Client: My target is a bacterial DUF1492 domain-containing protein: MSKHIKRYLSRYREACDELDSLTEEHERIISNIMSITPSYGGDSGPSGAKDKVGDGVAELVDHCRKIDDEIKYYIAVRDDVRSVVREVMHENVTCGQSLHYRYIMGWSPIVVASNMGYSERQERDIHRKALERARKIVERRGTAQSPPQTAAFPVV

My starting design is a 65-residue minibinder: MSERMKELLEELKRLKKEVKERKGSVDARILRLQLMSGASAALILAYDEGMTPEEIKEFFKEVFE

Predicted starting complex, target first:
Amino acid sequence: MSKHIKRYLSRYREACDELDSLTEEHERIISNIMSITPSYGGDSGPSGAKDKVGDGVAELVDHCRKIDDEIKYYIAVRDDVRSVVREVMHENVTCGQSLHYRYIMGWSPIVVASNMGYSERQERDIHRKALERARKIVERRGTAQSPPQTAAFPVV
Amino acid sequence: MSERMKELLEELKRLKKEVKERKGSVDARILRLQLMSGASAALILAYDEGMTPEEIKEFFKEVFE
């Protein structure tokens, strides 16, 4: 089975990691604002705490713009991977469930096999077949449309 | 605290609950990030309205802690 199809489907969980990184940075900026105390004359001095809050707000504005720029890409990745998994599921429910658990839910093969009521070997065989179905779908979509680097495949 | 800020705070609390209930998905992460961005818009508005750092901290405790 092609390593490229596993990489393609793994973009969903990788998007989760990138979204977590954006969230953590945003939380850090907010936490810095929330940690500002009235020291160095902040509440009685001319501008200490207000200057630090203003700096934090400016950083927050910049990060909101970064979120707006990047979130559209992650939504597209979400929709793209889900669409492929959904199409596999329409062809074969068991294959689609394997991909859903592995690539959408991020479950280990052992957990997937247990939840589907299969042995680990049986689930590995199902997964292999599911990847082949997904590969064909992705290849067909790629030959039907020339994707720009920032555009998702048509997901309908 | 303005009525707009109170309404925004209540909306953010509802979204925070929804994010917890949908854990582990890209959807949950996107909703959390949208919640954080909305809270940030509220913080910017509060700063522009002249709220003190102390008032801002109180407003955001329930959202971020």
């Amino acid at each position: 089975m092609s390593k490229h199809i596993k990489r393609y489907l793994s973009r969903y969980r990788e998007a989760c990691d990138e979204l977590d990184s954006l969230t953590e940075e945003h939380e850090r900026i907010i936490s810095n604002i929330m940690s500002i105390t009235p020291s160095y004359g902040g509440d009685s001095g001319p501008s200490g705490a207000k200057d630090k809050v203003g700096d934090g707000v400016a950083e927050l504005v910049d990060h909101c713009r970064k979120i707006d720029d990047e979130i559209k890409y992650y939504i597209a990745v979400r929709d793209d991977v889900r669409s492929v998994v959904r199409e596999v599921m329409h062809e074969n429910v068991t294959c689609g469930q394997s991909l859903h658990y592995r690539y959408i839910m991020g479950w280990s093969p052992i957990v997937v096999a247990s939840n589907m009521g299969y042995s680990e070997r049986q689930e590995r065989d199902i997964h292999r077949k599911a990847l082949e179905r997904a590969r064909k779908i992705v290849e067909r979509r790629g030959t039907a449309q020339s994707p720009p680097q920032t555009a998702a495949f048509p997901v309908v | 605290m303005s009525e707009r800020m109170k309404e925004l705070l209540e909306e953010l609390k509802r979204l925070k609950k929804e994010v917890k209930e949908r854990k582990g998905s890209v959807d949950a992460r996107i909703l959390r990030l949208q919640l954080m961005s909305g809270a940030s818009a509220a913080l910017i508005l509060a700063y522009d309205e002249g709220m003190t750092p102390e008032e801002i901290k109180e407003f955001f405790k329930e959202v971020f802690e």

What is the site like?

Consultant: Mostly helical, mixing nonpolar target residues such as Ile30, Met34, Val61 and Ile71 with charged ones such as Asp20, Glu27 and Arg65. The starting design, our first lead, has no reliable placement on it. Every structure and outcome here is predicted; nothing is measured.

Client: Does Lys57Glu reduce the binder's affinity for the target?

Consultant: No, predicted affinity seems steady, so the lead stays. The change reverses a charge on binder helix 3, and Glu57 finds no lasting partner on the target.

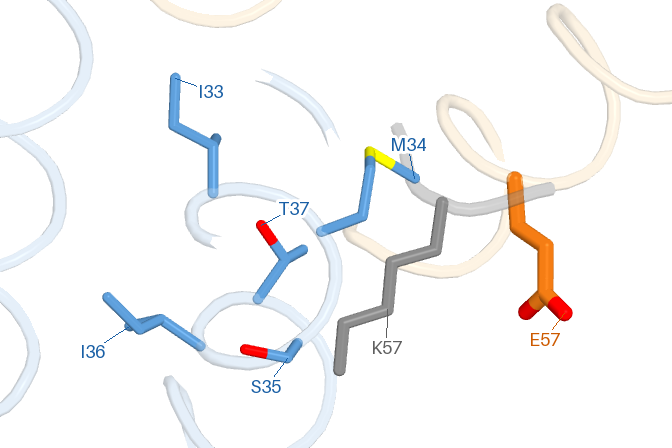
Lys57Glu, with the old side chain gray, the new one orange and target residues Ile33 to Thr37 blue. Each close-up shows one of several predicted models, with close polar atoms joined by dashes; a bond that most other predictions lack is treated as absent in the text.

Client: Is Leu43Asp something I'd regret ordering, binding-wise?

Consultant: Probably; predicted binding gets worse. A nonpolar side chain on binder helix 2 becomes a carboxylate, which is costly to bury, but neither version docks clearly enough to confirm that explanation.

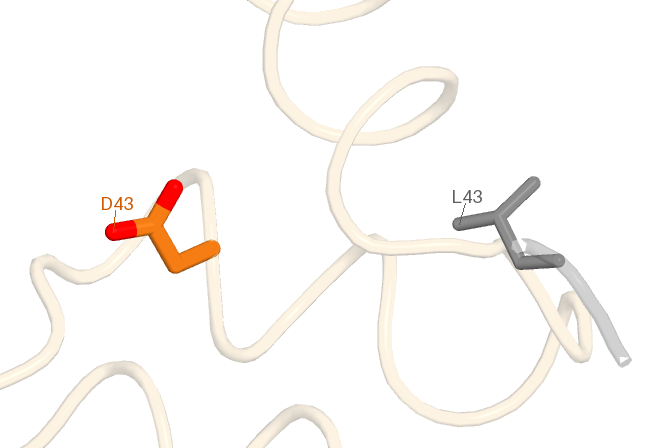
Leu43Asp, with the old binder laid onto the new pose and no target residue near enough to draw.

Client: We're deciding what to keep, so should Phe64Leu bind worse than the current lead?

Consultant: No, it is expected to bind about the same, and we leave it out. This helix 3 position loses its ring but stays hydrophobic, and the placement remains uncertain.

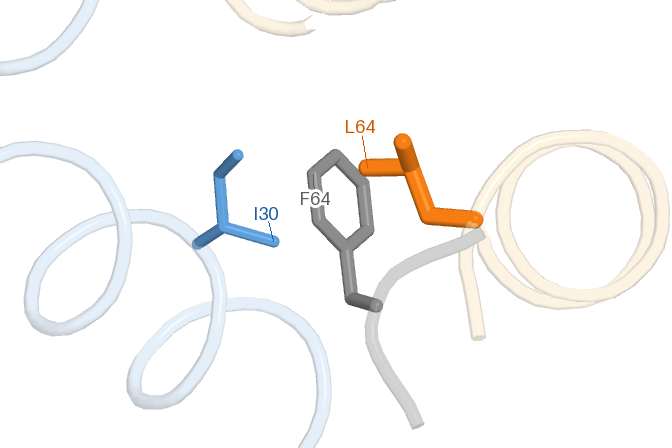
Phe64Leu with target Ile30.

Client: Tell me what Leu43Arg does to affinity.

Consultant: It lowers predicted affinity. There are no dependable contacts to compare, but with both charges faring worse, I infer that position 43 prefers a nonpolar side chain.

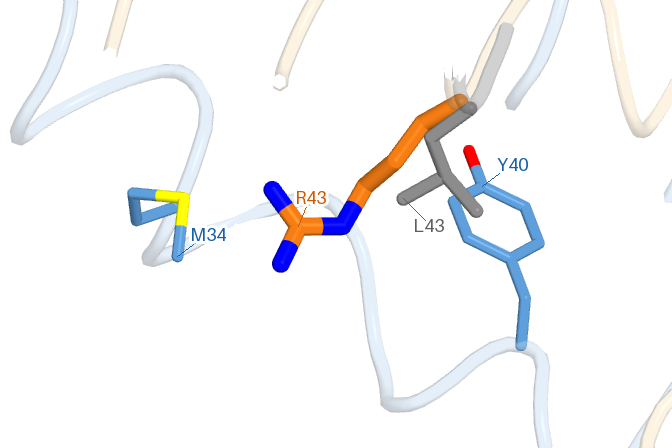
Leu43Arg with target Met34 and Tyr40, the old binder laid onto the new pose.

Client: Is the Ser40Met mutant worse at binding than the current lead?

Consultant: Yes, it is predicted to be worse. A small hydroxyl-bearing residue on helix 2 becomes long and nonpolar. Size or polarity could matter, but neither design settles into a pose that would tell us.

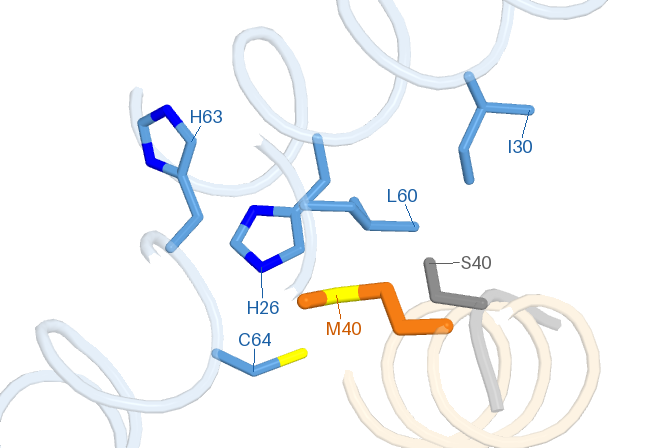
Ser40Met among target His26, Ile30, Leu60, His63 and Cys64.

Client: Claim: Ile44Met is a better binder than the current lead. Agree or disagree?

Consultant: Disagree; it is computed to be about equal. Ile44, on helix 2, has no contacts I can trust, whereas Met44 rests against target Val61. That brings no clear gain, so we keep isoleucine.

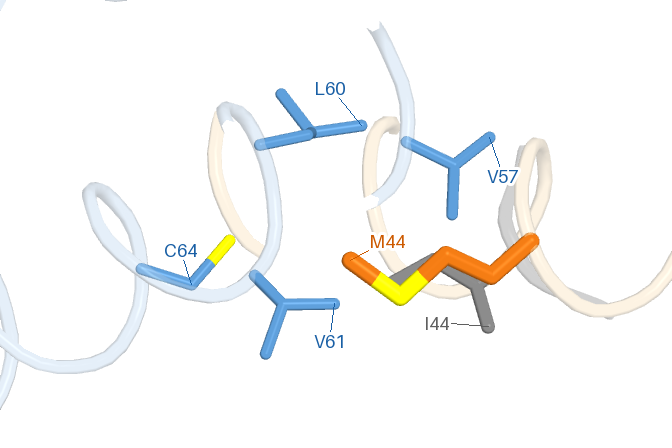
Ile44Met with target Val57, Leu60, Val61 and Cys64.

Client: Does Lys61Tyr reduce affinity?

Consultant: No, modelled affinity holds steady. Trading a charge for an aromatic ring on helix 3 leaves the docking unresolved, and the lead is unchanged.

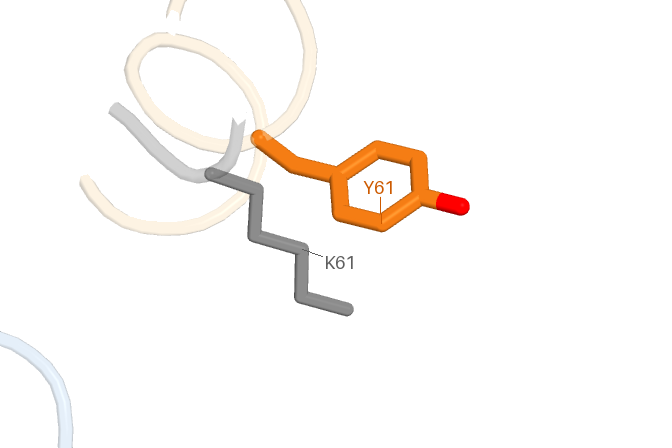
Lys61Tyr, with no target residue close enough to show.

Client: Would I regret ordering Asp27Pro?

Consultant: Not really; predicted binding is unchanged, and we don't adopt it. Proline often disrupts helices but seems tolerated at this spot in helix 2. Neither version has a well-defined pose.

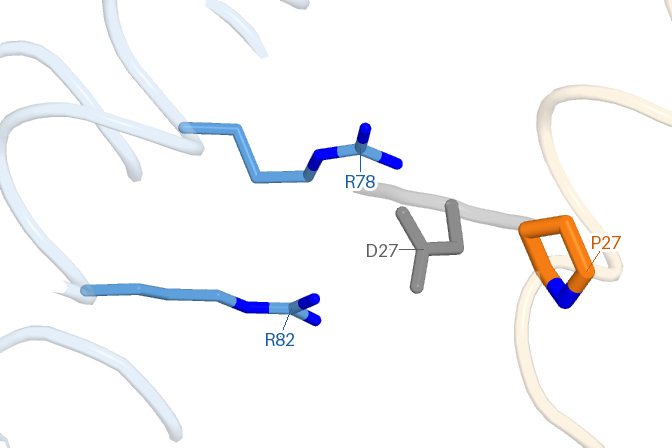
Asp27Pro with target Arg78 and Arg82.

Client: For our shortlist, should Leu33Phe bind worse than the current lead?

Consultant: No, it is expected to bind better, and it becomes the current lead. The previously unplaced binder now docks, with Phe33 on helix 2 against target Thr23, Ile67 and Ile71. The broad ring probably fills this largely nonpolar patch better than leucine does.

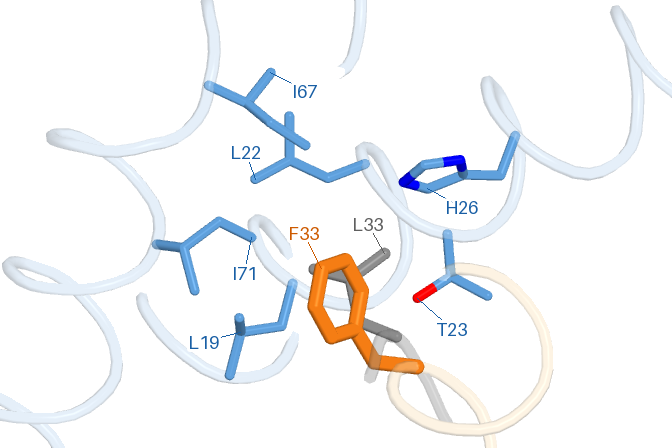
Leu33Phe amid target residues including Thr23, Ile67 and Ile71.

Client: Tell me what Leu43Gln does to this lead's affinity.

Consultant: It lowers predicted affinity sharply. Leu43 nestles against target Ile30 and Ile33, and with glutamine the binder loses its defined pose. Glutamine is uncharged, so all three substitutions here suggest that polarity itself suits those isoleucines poorly.

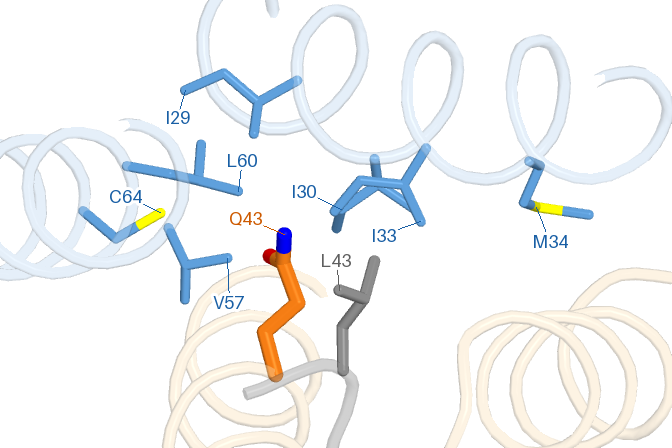
Leu43Gln amid target residues including Ile30, Ile33 and Val57.

Client: Is Arg29Tyr worse at binding than the current lead?

Consultant: Yes, far worse by prediction. Arg29 on helix 2 touches target Cys16 and forms a salt bridge with target Asp20, though it sits near the target's like-charged Arg13. The tyrosine mutant has no convincing placement, suggesting that the bridge is worth more than relief from that repulsion.

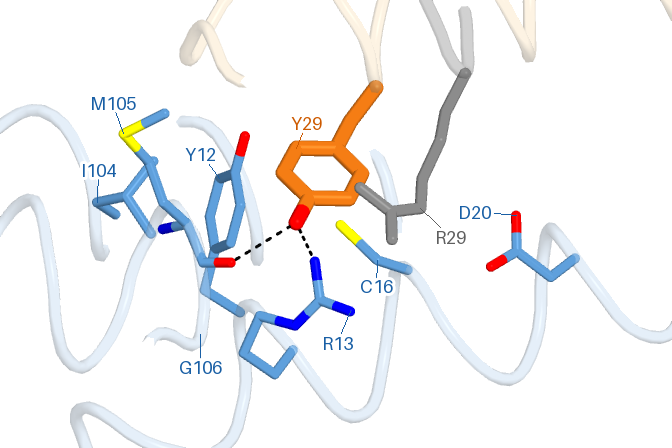
Arg29Tyr with target residues including Arg13, Cys16 and Asp20.

Client: Claim: Lys57Asp binds better than the current lead. Agree or disagree?

Consultant: Disagree; it is predicted to bind far worse. Lys57 lies against target Met34 and hydrogen-bonds to the backbone of target Met34 and Ile36. Aspartate is short and cannot donate those bonds, and the docking becomes uncertain. Lys57Glu may be harmless in the starting design because that has no settled pose to lose.

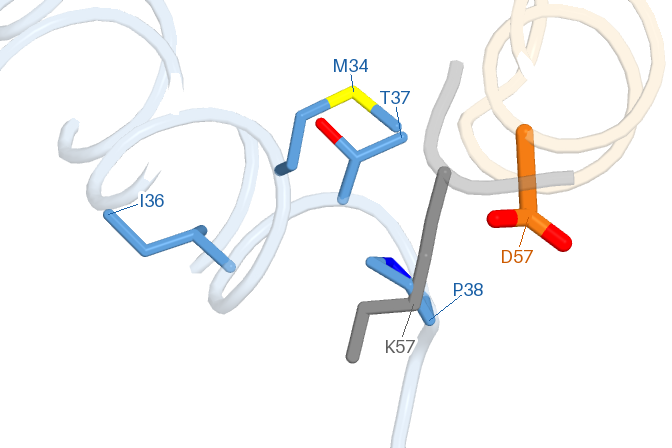
Lys57Asp with target Met34, Ile36, Thr37 and Pro38.

Client: Does Glu54Gln reduce affinity?

Consultant: No, predicted affinity increases, making Leu33Phe/Glu54Gln the current lead. On helix 3, Glu54 leans on target Pro38, while neutral Gln54 only grazes target Tyr40. Elsewhere, binder Arg29 gains target Leu19, binder Ile30 trades target Arg78 for Ile71 and Tyr74, and binder Lys57 loses its hydrogen bond to target Ile36. The local contacts don't explain the gain; the distant packing might.

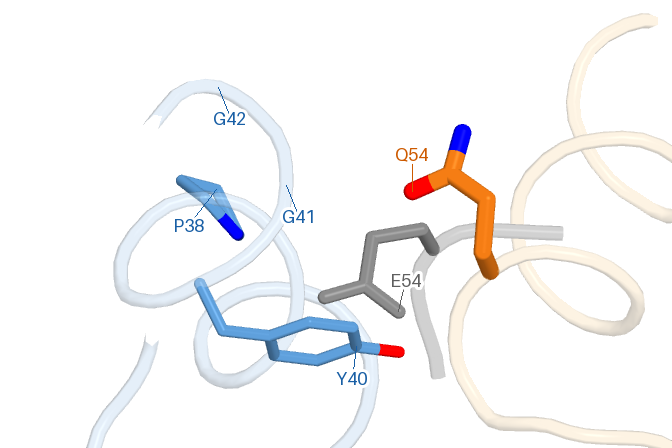
Glu54Gln with target Pro38, Tyr40, Gly41 and Gly42.

Client: Is Ser40Asn an order I'd regret?

Consultant: Not really; computed binding is about the same, so serine stays. Ser40 hydrogen-bonds to target His26 and touches Leu60. Asn40 instead sits against target His26 and Cys64, hydrogen-bonding to Asp68 and the Cys64 backbone. The pose shifts: binder Met36 and Ala39 reach target Ile30 and binder Leu43 reaches target Val61, but binder Asp27 loses its salt bridges to target Arg78 and Arg82. Gains and losses may cancel.

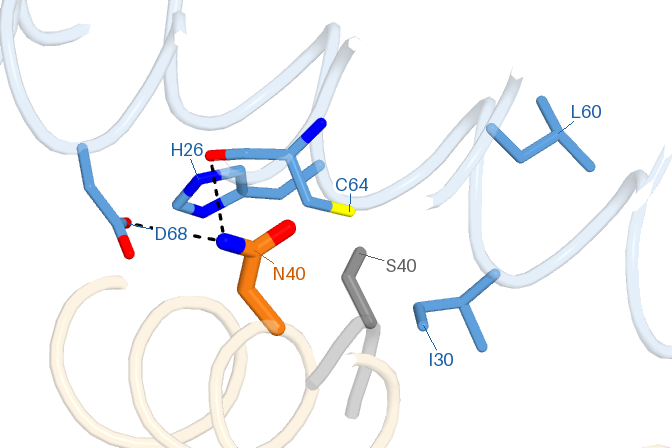
Ser40Asn among target His26, Ile30, Leu60, Cys64 and Asp68.

Client: As we choose what to keep, should Lys61Leu bind worse than the current lead?

Consultant: No, it is predicted to bind better, and the change joins the lead. Lys61 has no stable contact, whereas Leu61 meets the hydrophobic side chain of target Met34. The pose shifts here too: binder Met36 and Ala39 gain target Ile30, binder Ser40 presses against target His26, binder Arg29 leaves target Arg13, and binder Asp27 loses both salt bridges. Much of that also happens with Ser40Asn without benefit, so the Met34 contact is a plausible source of the gain. Tyrosine here brings nothing to the starting design, perhaps because that binder isn't firmly seated.

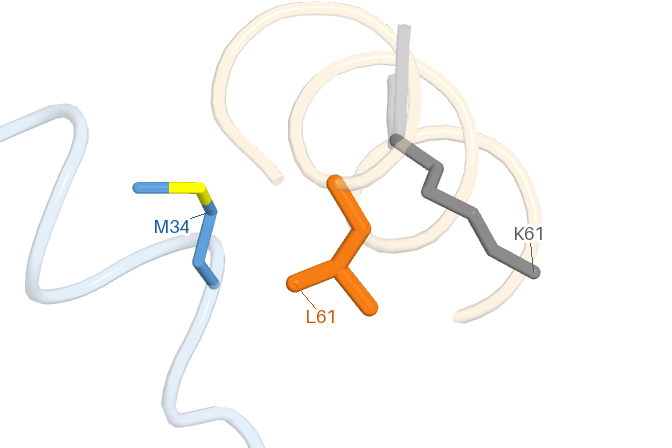
Lys61Leu with target Met34.

Client: Tell me what Phe33Leu does to affinity.

Consultant: It lowers predicted affinity greatly. Phe33 rests on target Ile71, and restoring leucine leaves the binder without a reliable pose, even with Gln54 and Leu61 present. The ring appears to be an anchor that those changes cannot replace.

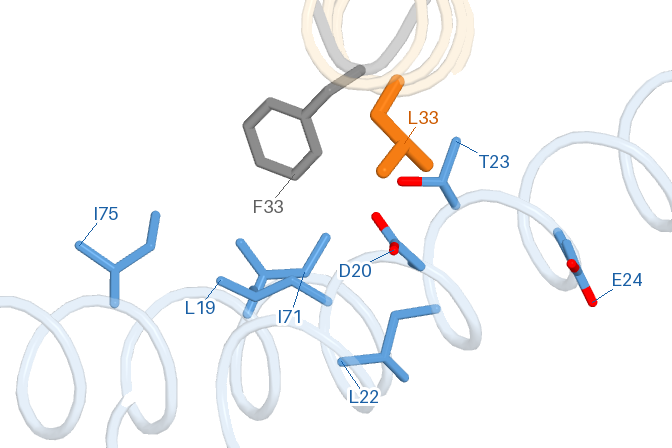
Phe33Leu laid onto the earlier design's pose, with target residues including Leu19, Thr23, Ile71 and Ile75.

Client: Which design comes out best overall?

Consultant: Leu33Phe/Glu54Gln/Lys61Leu, which has a confidently modelled interface and is predicted to bind far better than the start.

Its sequence is: MSERMKELLEELKRLKKEVKERKGSVDARILRFQLMSGASAALILAYDEGMTPQEIKEFFLEVFE

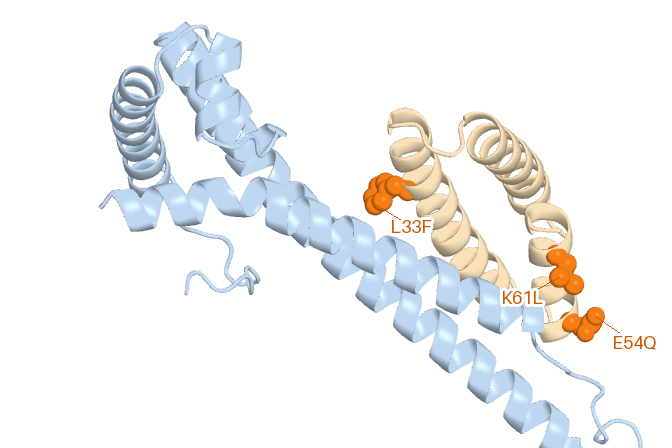
The final complex, with the target pale blue, the binder pale orange and the side chains changed by Leu33Phe/Glu54Gln/Lys61Leu as orange spheres.

Client: So what does this target want from a binder?

Consultant: The predictions favor a hydrophobic face across two helices, edged with polar partners. On binder helix 2, that means aromatic Phe33 against target Ile71, and nonpolar Leu43 against target Ile30, Ile33 and Val61. Binder Met36, Ala39, Ile44 and Tyr47 extend that face. Position 40 suits a small polar residue, serine or asparagine, beside target His26 and Asp68.

On helix 3, binder Phe60, Leu61 and Phe64 gather around target Met34, while Lys57 donates a hydrogen bond to the target Ile36 backbone, a bond present again in the final design. Glutamine is favored over glutamate at 54, for unclear reasons.

Binder Arg29, Arg32 and Asp48 pair with target Asp20, Glu27 and Arg65 respectively, though only the first pair is probed by a mutant. The predictions argue against polar or charged residues at 43, leucine at 33, methionine at 40, tyrosine at 29 and aspartate at 57.